Shaping an antibody against a Tctex-type dynein light chain

The starting design is an antibody Fv modelled against a Tctex-type dynein light chain from Anaeramoeba flamelloides, or possibly one domain of it.

Target sequence: MSEERFPFMDKVEEIKEIIKECSNEILQKKKYQHAMVNRWTTVIIDKILAELNQKKYKFKYVVTSMIIQKGNTGMHSSTSCYWDNSLDGNCSYRWENENMYCITSVYGLAY

Starting design: VH: EVKLEESGGGLVQPGGSMKLSCAASGFDISQFITDWVRQSPEKGLEWVAEIYNLLGKIAIHYAESVKGRFTVSRDDSKSSVYLQMNSLRAEDTGIYYCSGVAGYYWGQGTLVTVSA VL: QVVLTQSPGIMSASPGEKVTITCSASSSLSFIYWFQQKPGTSPKLWIYSTSKLASGVPARFRGSGSGTSYSLTISRMEAEDAATYYCQQILTEEKTFGGGTKLEIK

Predicted starting complex, target first:
């Protein structure tokens, strides 16, 4: 085992695949339902964190997930982080179907 | 090492009460959904309740069969989840497990017997 | 609530036989979990996301299905595979398990 610490960005593709699979499982073929989206994001986040926990990587994680019904509204979101650029990082995945987007981000902070 | 350990089971009369504990070590129980699941020969595994954090508040959901009789709580300082069972019935007899991290971890279970 | 019906309830298989256990849902699901449990022990997550094997699960296990019909298949039965298998759905607020399939070795 190895290396004690490594850059978060080394794992971005693996983590994006986790986000994609968890999102597909919960949201595939669904339409936006305001009464259900809280449950869906909660389960998506829980599953992502469970998969990351099984990897035993040495990061503290923040996971956000946002479901947006497709329509004629605009949205903008920005993130700034004051952290260790050599080790800390994030990745995002924009999942979508015909009716909605689900934008999920994972931030990893080395410790 | 990650561990979940249930305790507090035993023999209780119908209509009685009992409180079960689930102690977690090796992970932060507040970061995941924790479930209570029970098992009997007649019904097999049966989900009982879940507890998790939602935006700094505790959210809890119950199976219809226990709603109004069972209460779940969590004490983060003790890394523990609790199941308060009231108005116990014979059909509540079984082994009670806590489970966490999307089903990756289960405790060993604690036996609850509801019998006259 | 979503009712999960497992079939068969009990079955036996000889070493080397192919085993298929089914789980039918009362309404359409996106995925299902499978748990293995041996007597005197806690359930273990065995298959998640319908078809993904949990860590340590032998490659002879396979999960498949969609909609209302799901299955767990063992390509060649081994003595250690004797156990009770449960399916579970977590999509609704009230999570539900199937009734279990007890798999015995001949």
């Amino acid at each position: 085992m190895s290396e004690e610490r490594f850059p978060f960005m080394d794992k971005v593709e693996e983590i994006k695949e986790i986000i994609k699979e968890c999102s597909n499982e919960i949201l595939q073929k669904k339409k936006y339902q305001h009464a259900m989206v809280n449950r869906w994001t909660t389960v998506i986040i829980d599953k992502i964190l469970a998969e990351l926990n099984q990897k035993k990587y040495k990061f503290k994680y923040v996971v956000t997930s946002m479901i947006i019904q497709k329509g004629n509204t605009g949205m903008h979101s920005s993130t700034s982080c004051y952290w260790d650029n050599s080790l800390d990082g994030n990745c995002s995945y924009r999942w979508e179907n015909e009716n909605m987007y689900c934008i999920t981000s994972v931030y990893g902070l080395a410790y | 090492e990650v561990k979940l350990e249930e305790s507090g089971g035993g023999l209780v009369q119908p209509g009685g009460s009992m409180k079960l504990s689930c102690a977690a070590s090796g992970f932060d129980i507040s970061q995941f959904i924790t479930d209570w699941v029970r098992q009997s020969p007649e019904k097999g595994l049966e989900w009982v309740a879940e507890i998790y954090n939602l935006l700094g508040k505790i959210a809890i959901h119950y199976a219809e069969s226990v709603k109004g009789r069972f209460t779940v709580s969590r004490d983060d300082s003790k890394s523990s989840v609790y199941l308060q069972m009231n108005s116990l019935r014979a059909e509540d007899t079984g082994i009670y497990y806590c489970s966490g991290v999307a089903g990756y971890y289960w405790g060993q279970g604690t036996l609850v017997t509801v019998s006259a | 609530q979503v009712v999960l019906t497992q079939s068969p309830g009990i079955m036996s298989a000889s070493p080397g036989e192919k085993v298929t256990i089914t789980c039918s849902a009362s309404s359409s699901l996106s995925f299902i979990y499978w748990f293995q449990q041996k007597p005197g022990t806690s359930p273990k997550l065995w298959i998640y996301s319908t078809s993904k094997l949990a860590s340590g699960v032998p490659a002879r296990f396979r999960g498949s299905g969609s909609g209302t019909s799901y299955s767990l298949t063992i390509s060649r039965m081994e003595a250690e595979d004797a156990a009770t298998y449960y399916c579970q759905q977590i999509l609704t607020e009230e999570k539900t398990f199937g009734g279990g399939t007890k798999l015995e070795i001949k």

Every structure and effect here comes from comparing computed models, and none is measured. Numbering is sequential along each chain. H: and L: mark the antibody's heavy and light chains, and residues without a prefix are the target's.

The heavy chain lies along a target helix from Asn38 to Gln54, where H:Glu50 forms a salt bridge with Arg39. The light chain reaches this helix too, and covers a second helical stretch at Glu21, Glu25 and Ile26. Each round makes one or more swaps in the parent sequence, meaning the best design so far.

1. What comes of changing H:tyrosine 52 to phenylalanine, H:valine 101 to proline, H:tyrosine 104 to arginine and L:serine 30 to aspartate? The calculation strongly disfavors the set, and no reliable pose emerges. In the parent sequence, H:Tyr52 rests on Thr42, H:Val101 on Ala50 and Asn53, and H:Tyr104 hydrogen-bonds to Glu51. Proline could strain CDR-H3, and aspartate could repel Glu25, which L:Ser30 contacts, but these effects cannot be separated.

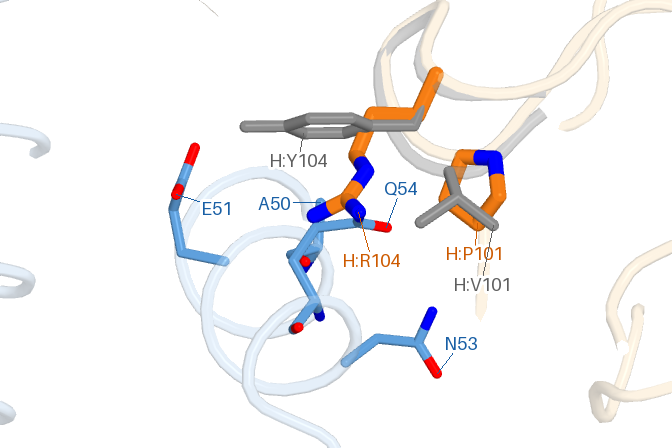
H:Arg104 and H:Pro101 are laid onto the parent pose near Ala50, Glu51, Asn53 and Gln54, with old side chains gray, new ones orange and target residues blue. The close-ups each come from a single predicted structure, whose polar contacts are dashed; the description keeps to bonds found in a majority of the models.

2. How does H:phenylalanine 32 to leucine fare? Predicted binding is sharply reduced. The CDR-H1 ring lies against Leu49 and Asn53, and with leucine the model finds no dependable placement. The starting interface may rely on that packing, though this need not hold with different neighbors.

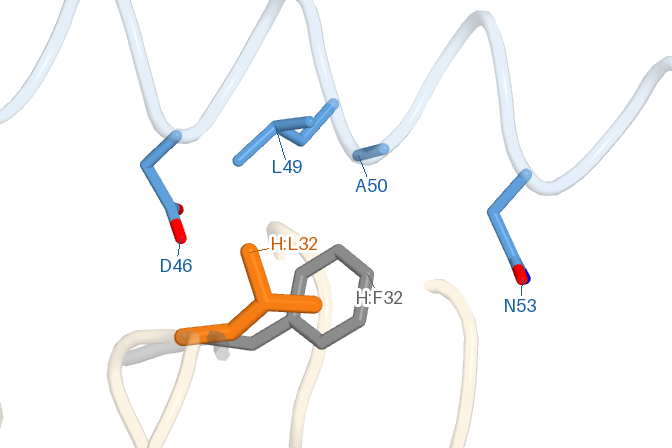
H:Leu32 is laid onto the parent pose near Leu49 and Asn53.

3. What about H:glutamate 50 to glutamine, H:alanine 102 to histidine, L:phenylalanine 31 to arginine and L:tyrosine 33 to glutamine? They are predicted to destabilize the complex severely, leaving its pose uncertain. The set removes the charge paired with Arg39, the ring on Glu25 and Ile26, and the hydroxyl bonded to Lys47. It also adds bulk near Asp46 and Ala50. Any of these could contribute.

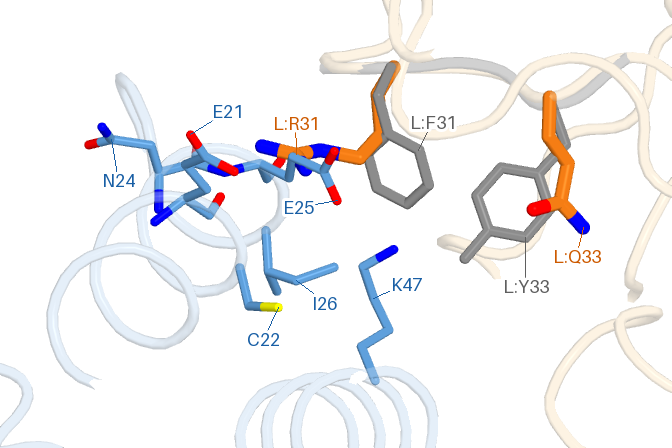
L:Arg31 and L:Gln33 are laid onto the parent pose near Glu25, Ile26 and Lys47.

4. What happens with H:glutamine 31 to phenylalanine and L:serine 30 to tyrosine? The pair is disfavored by the calculation, and its placement is unreliable. H:Gln31 only grazes Leu49, whereas L:Ser30 hydrogen-bonds to Lys30 and the Glu25 backbone. A bulky ring may fit that small CDR-L1 site poorly, though neither swap is tested alone.

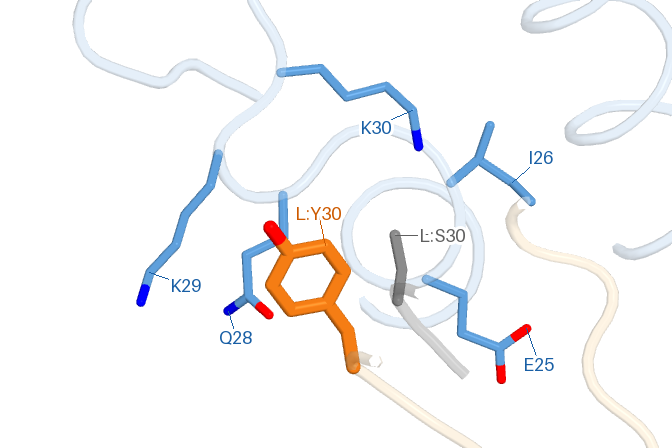
L:Tyr30 replaces serine near Glu25, Gln28 and Lys30.

5. What does L:isoleucine 90 to leucine do? Predicted binding falls steeply, and no trustworthy pose remains. This CDR-L3 residue bonds to Arg39 through its backbone, which leucine shares, so the contacts do not explain the result.

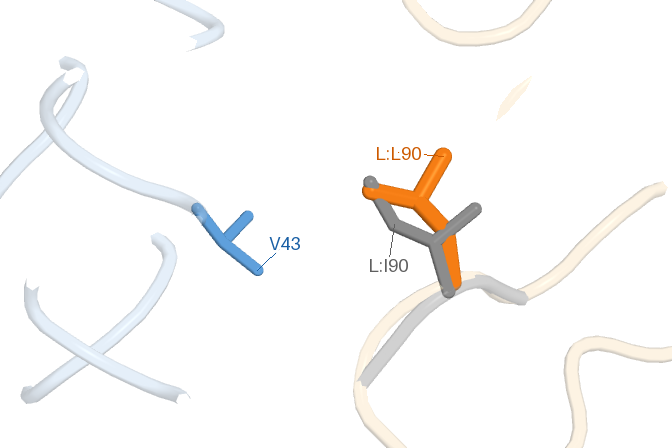
L:Leu90 is laid onto the parent pose near Val43.

6. And L:lysine 52 to glycine? The calculation heavily disfavors it and cannot settle on a pose. Glycine removes a salt bridge to Glu21 and may loosen CDR-L2. Either could matter in the starting design, where this lysine supplies the positive charge facing Glu21.

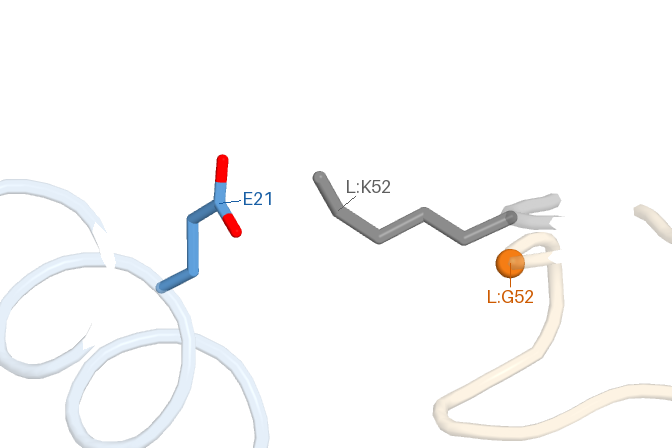
L:Gly52 replaces lysine near Glu21.

7. What follows from L:leucine 91 to tyrosine? This swap is predicted to stabilize the complex greatly, and the variant becomes the parent sequence. Leucine packs against Ile26. Tyrosine keeps that contact, extends to Lys30 and hydrogen-bonds to the Gln28 backbone, while its own backbone bonds to Lys30. A long ring with a polar tip seems well suited to spanning the helix end and the following loop. Elsewhere, H:Ile33 gains Val43 and H:His61 gains Arg39, although the L:Ile90 backbone bond to Arg39 goes.

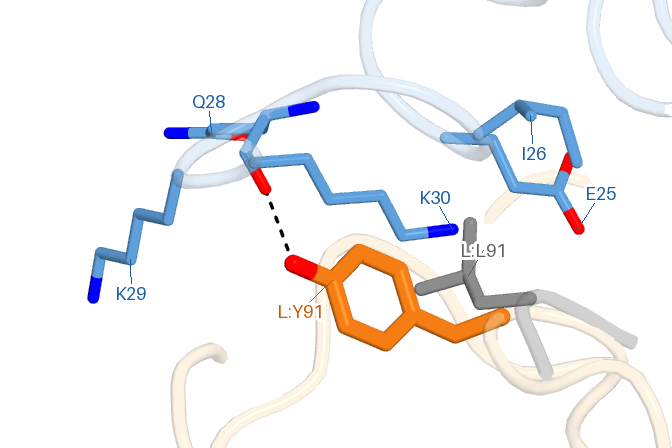
L:Tyr91 is shown near Ile26, Gln28 and Lys30, with the old leucine-bearing binder laid onto the new pose.

8. What is the effect of H:phenylalanine 32 to methionine, H:glutamate 50 to glutamine, H:tyrosine 52 to aspartate and H:tyrosine 105 to threonine? Predicted binding is greatly reduced, with no credible pose. The set removes rings from Leu49, Ala50 and Thr42, neutralizes the partner of Arg39, and replaces the tyrosine bonded to Gln54. The damage may be spread along this helix.

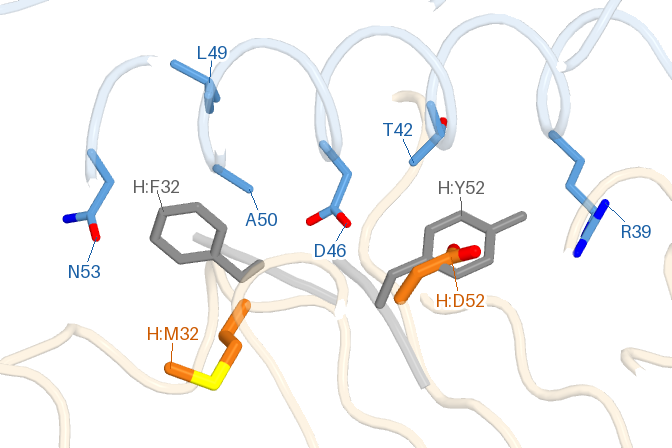
H:Met32 and H:Asp52 are laid onto the parent pose near Arg39, Thr42, Leu49 and Ala50.

9. How does L:tyrosine 33 to phenylalanine compare? It is predicted to destabilize the complex. The ring still lies against Glu25, but the hydrogen bonds to Glu25 and Lys47 disappear. Only the hydroxyl differs, so its bridge between these oppositely charged residues probably accounts for tyrosine's advantage.

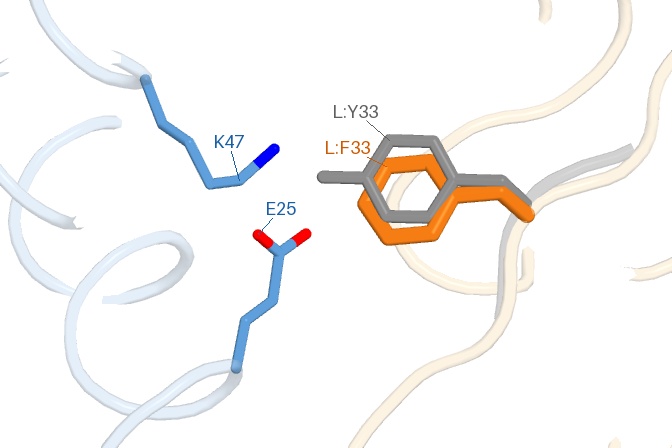
L:Phe33 replaces tyrosine near Glu25 and Lys47.

10. What results from H:tyrosine 52 to valine, L:phenylalanine 31 to arginine, L:tyrosine 48 to lysine and L:glutamate 93 to aspartate? The combination is strongly disfavored by the calculation, and its pose is unresolved. Rings leave Thr42, Glu21, Glu25 and Glu51, and the acid against Arg39 shortens. Positive charges might seem apt beside the target's glutamates, but here they apparently do not make up for what is lost.

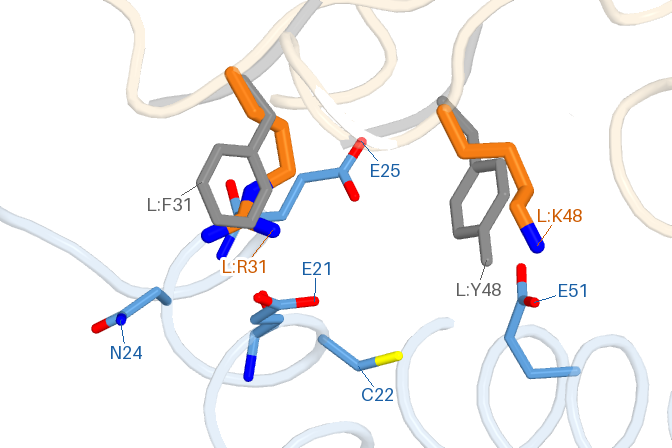
L:Arg31 and L:Lys48 are laid onto the parent pose near Glu21, Glu25 and Glu51.

11. What about L:isoleucine 90 to tyrosine with L:glutamate 93 to aspartate? Predicted binding is improved, and both swaps enter the parent sequence. Isoleucine touches Glu25, Ile26 and Lys47; tyrosine instead lies against Val43 and Lys47 and hydrogen-bonds to the lysine. L:Asp93 trades packing on Arg39 for a backbone bond to it and contact with Met36. The pair may seat CDR-L3 better, even though H:Tyr104 loses its bond to Glu51.

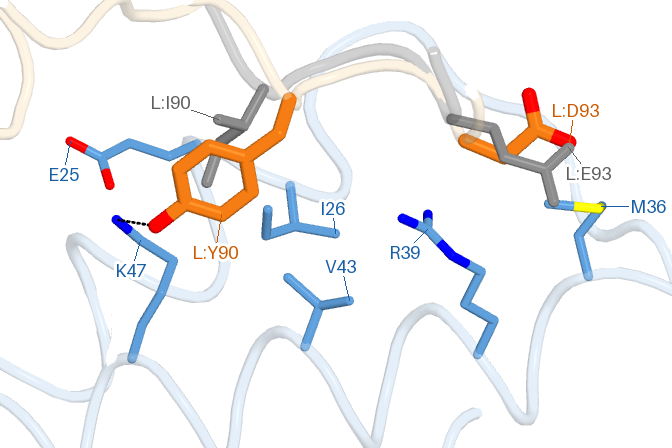
L:Tyr90 and L:Asp93 replace isoleucine and glutamate near Met36, Arg39, Val43 and Lys47.

12. What comes of H:phenylalanine 32 to leucine, H:valine 101 to leucine, L:serine 30 to threonine and L:serine 49 to arginine? The calculation favors the set, and all of it is carried forward. H:Leu101 extends from Ala50 to Leu49 and Asn53, perhaps covering for H:Leu32, which only brushes Leu49 and was costly alone in round 2. L:Thr30 hydrogen-bonds to Gln28 instead of the Glu25 backbone. L:Arg49 gives up serine's bond to Glu25, lies against Glu21 and forms a salt bridge with Glu51, a plausible fit for this acidic patch. Meanwhile H:Ala102 gains a backbone bond to Asp46 as H:Ile33 loses its own, and L:Lys52 lets go of Glu21. No single swap can take the credit.

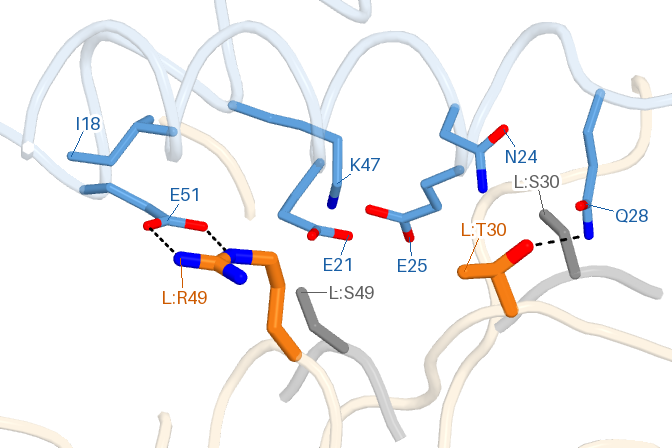
L:Arg49 and L:Thr30 replace serines near Glu21, Glu25, Gln28 and Glu51.

13. How do H:glutamate 50 to glutamine and L:threonine 92 to glutamine fare? They are predicted to destabilize the complex substantially. The salt bridge to Arg39 becomes a neutral hydrogen bond, and L:Gln92 finds no lasting contact where threonine skims Arg39. L:Tyr91 also loses packing against Ile26 and Gln28. The missing charge is a likely cause, but the light-chain swap may contribute.

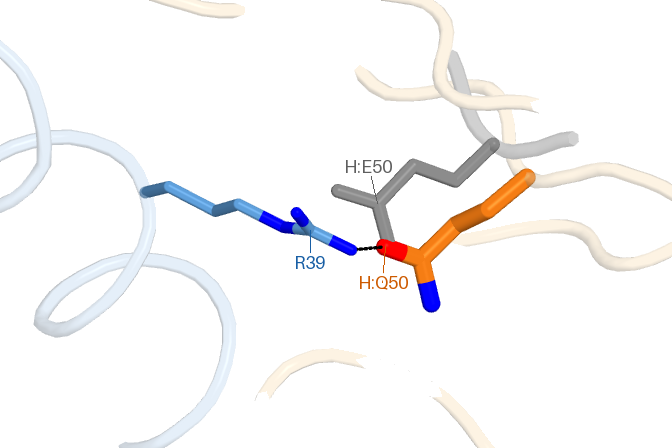
H:Gln50 replaces glutamate near Arg39.

14. What happens with H:tyrosine 104 to histidine and L:serine 55 to threonine? Predicted binding is essentially unchanged, and the parent sequence stays. Histidine keeps the packing against Gln54, adds a hydrogen bond to it and touches Ala50, while H:Ala102 loses Lys47. Either residue at L:55 scarcely meets Gln54. This edge appears to tolerate modest changes.

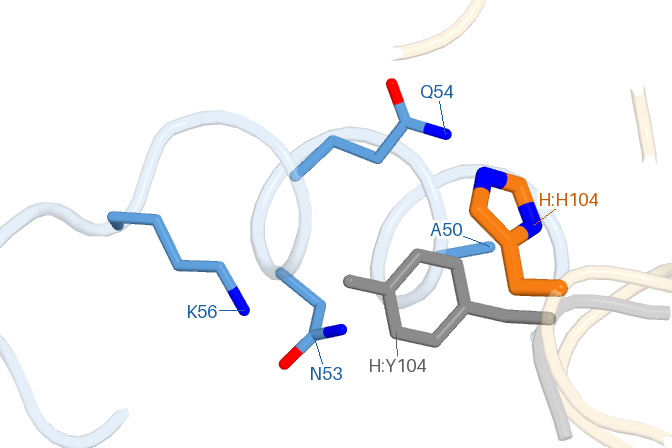
H:His104 replaces tyrosine near Ala50 and Gln54.

15. What follows from H:tyrosine 52 to histidine, H:leucine 54 to asparagine, L:arginine 49 to serine and L:tyrosine 91 to leucine? Predicted binding is much reduced. L:Leu91 makes only glancing contacts, without the bonds to Gln28 and Lys30, which fits the lesson of round 7. H:His52 keeps Thr42 but loses Arg39, and L:Ser49 cannot form arginine's salt bridge. New hydrogen bonds from H:Asn54 to Asn38 and L:Ser49 to Glu25 and Lys47 evidently fall short, as do L:Lys52 salt bridges to Glu21 and Glu51.

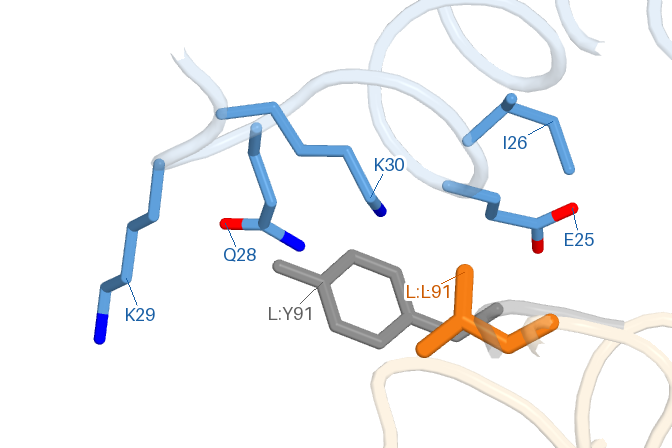
L:Leu91 replaces tyrosine near Ile26, Gln28 and Lys30.

16. And L:threonine 30 to glutamate with L:alanine 54 to arginine? The calculation disfavors them. L:Glu30 packs against Asn24 and Glu25 but drops the bond to Gln28, and its charge may sit badly beside Glu25. L:Arg54, like alanine, hardly reaches Gln54. L:Arg49 gains a salt bridge to Glu21, but H:Leu101 slips off Leu49 and Asn53.

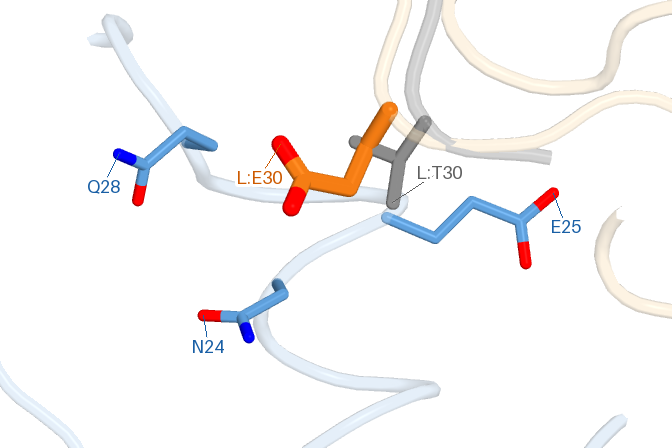
L:Glu30 replaces threonine near Asn24, Glu25 and Gln28.

17. What do H:tyrosine 52 to histidine and L:tyrosine 90 to isoleucine do? Predicted binding is reduced. Histidine hydrogen-bonds to Thr42 but again loses the packing against Arg39. Isoleucine keeps Lys47 and adds Glu25 and Ile26, while L:Tyr48 and L:Arg49 lose packing against Gln54 and Glu51, respectively. Tyrosine probably fits better at one or both sites, despite the added contacts.

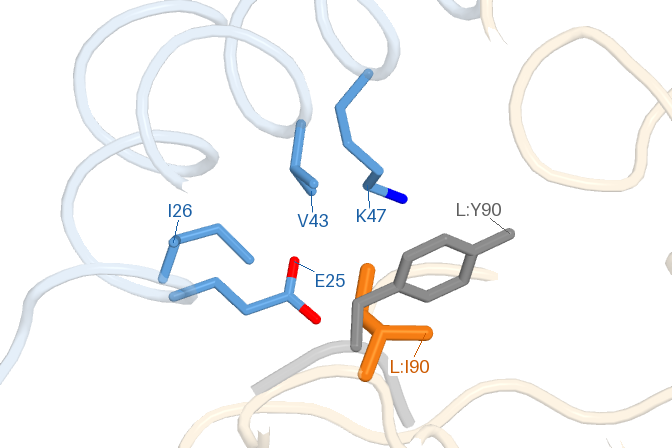
L:Ile90 replaces tyrosine near Glu25, Ile26 and Lys47.

18. What results from H:glutamate 50 to arginine, L:tyrosine 33 to methionine, L:tyrosine 48 to aspartate and L:alanine 54 to glycine? The set is predicted to destabilize the complex severely, and no convincing pose appears. Arginine would face Arg39 and aspartate would face Glu51, both like-charge pairings. Methionine also lacks the hydroxyl that links Glu25 and Lys47, while the alanine lost near Gln54 has little contact to give up.

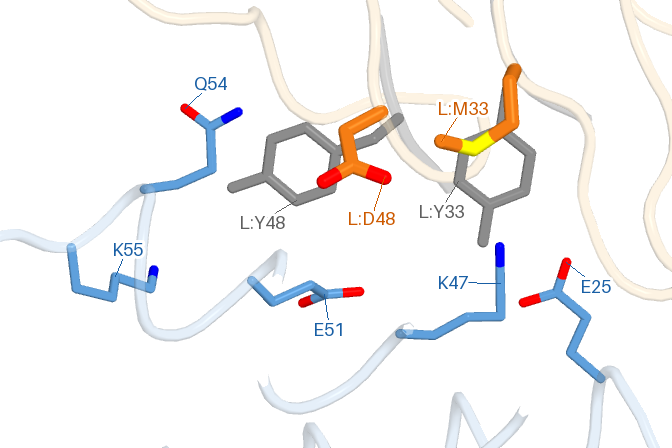
L:Met33 and L:Asp48 are laid onto the parent pose near Glu25, Lys47, Glu51 and Gln54.

The best design is the one from round 12, which also carries the swaps from rounds 7 and 11. Its predicted binding is greatly improved over the start, and its interface is modelled with confidence.

Final design: VH: EVKLEESGGGLVQPGGSMKLSCAASGFDISQLITDWVRQSPEKGLEWVAEIYNLLGKIAIHYAESVKGRFTVSRDDSKSSVYLQMNSLRAEDTGIYYCSGLAGYYWGQGTLVTVSA VL: QVVLTQSPGIMSASPGEKVTITCSASSSLTFIYWFQQKPGTSPKLWIYRTSKLASGVPARFRGSGSGTSYSLTISRMEAEDAATYYCQQYYTDEKTFGGGTKLEIK

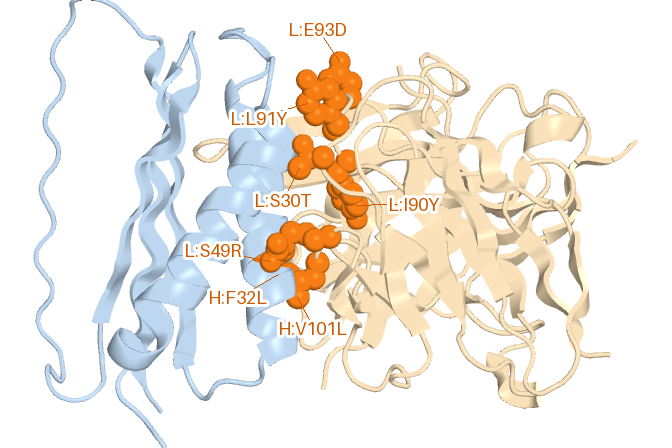
The whole final complex is shown with the target pale blue, the binder pale orange and side chains that differ from the start as orange spheres.

What does this target want from a binder? The predictions most clearly favor tyrosine at L:91, reaching from Ile26 to Gln28 and Lys30, and tyrosine at L:33, whose hydroxyl links Glu25 and Lys47. Single swaps support both.

Evidence from combined swaps favors an acid at H:50 opposite Arg39, a long basic side chain at L:49 by Glu21 and Glu51, leucine at H:101 over Leu49 and Ala50, and a small hydroxyl-bearing residue at L:30. It also favors tyrosine at L:90 against Lys47, introduced with aspartate at L:93, and keeping the rings at H:52, L:31 and L:48.

The predictions argue against placing acids beside Glu25 or Glu51, removing the charge that pairs with Arg39, and stripping several rings at once. They also suggest judging each swap with its neighbors, since leucine at H:32 is costly alone in the starting design yet belongs to the best one.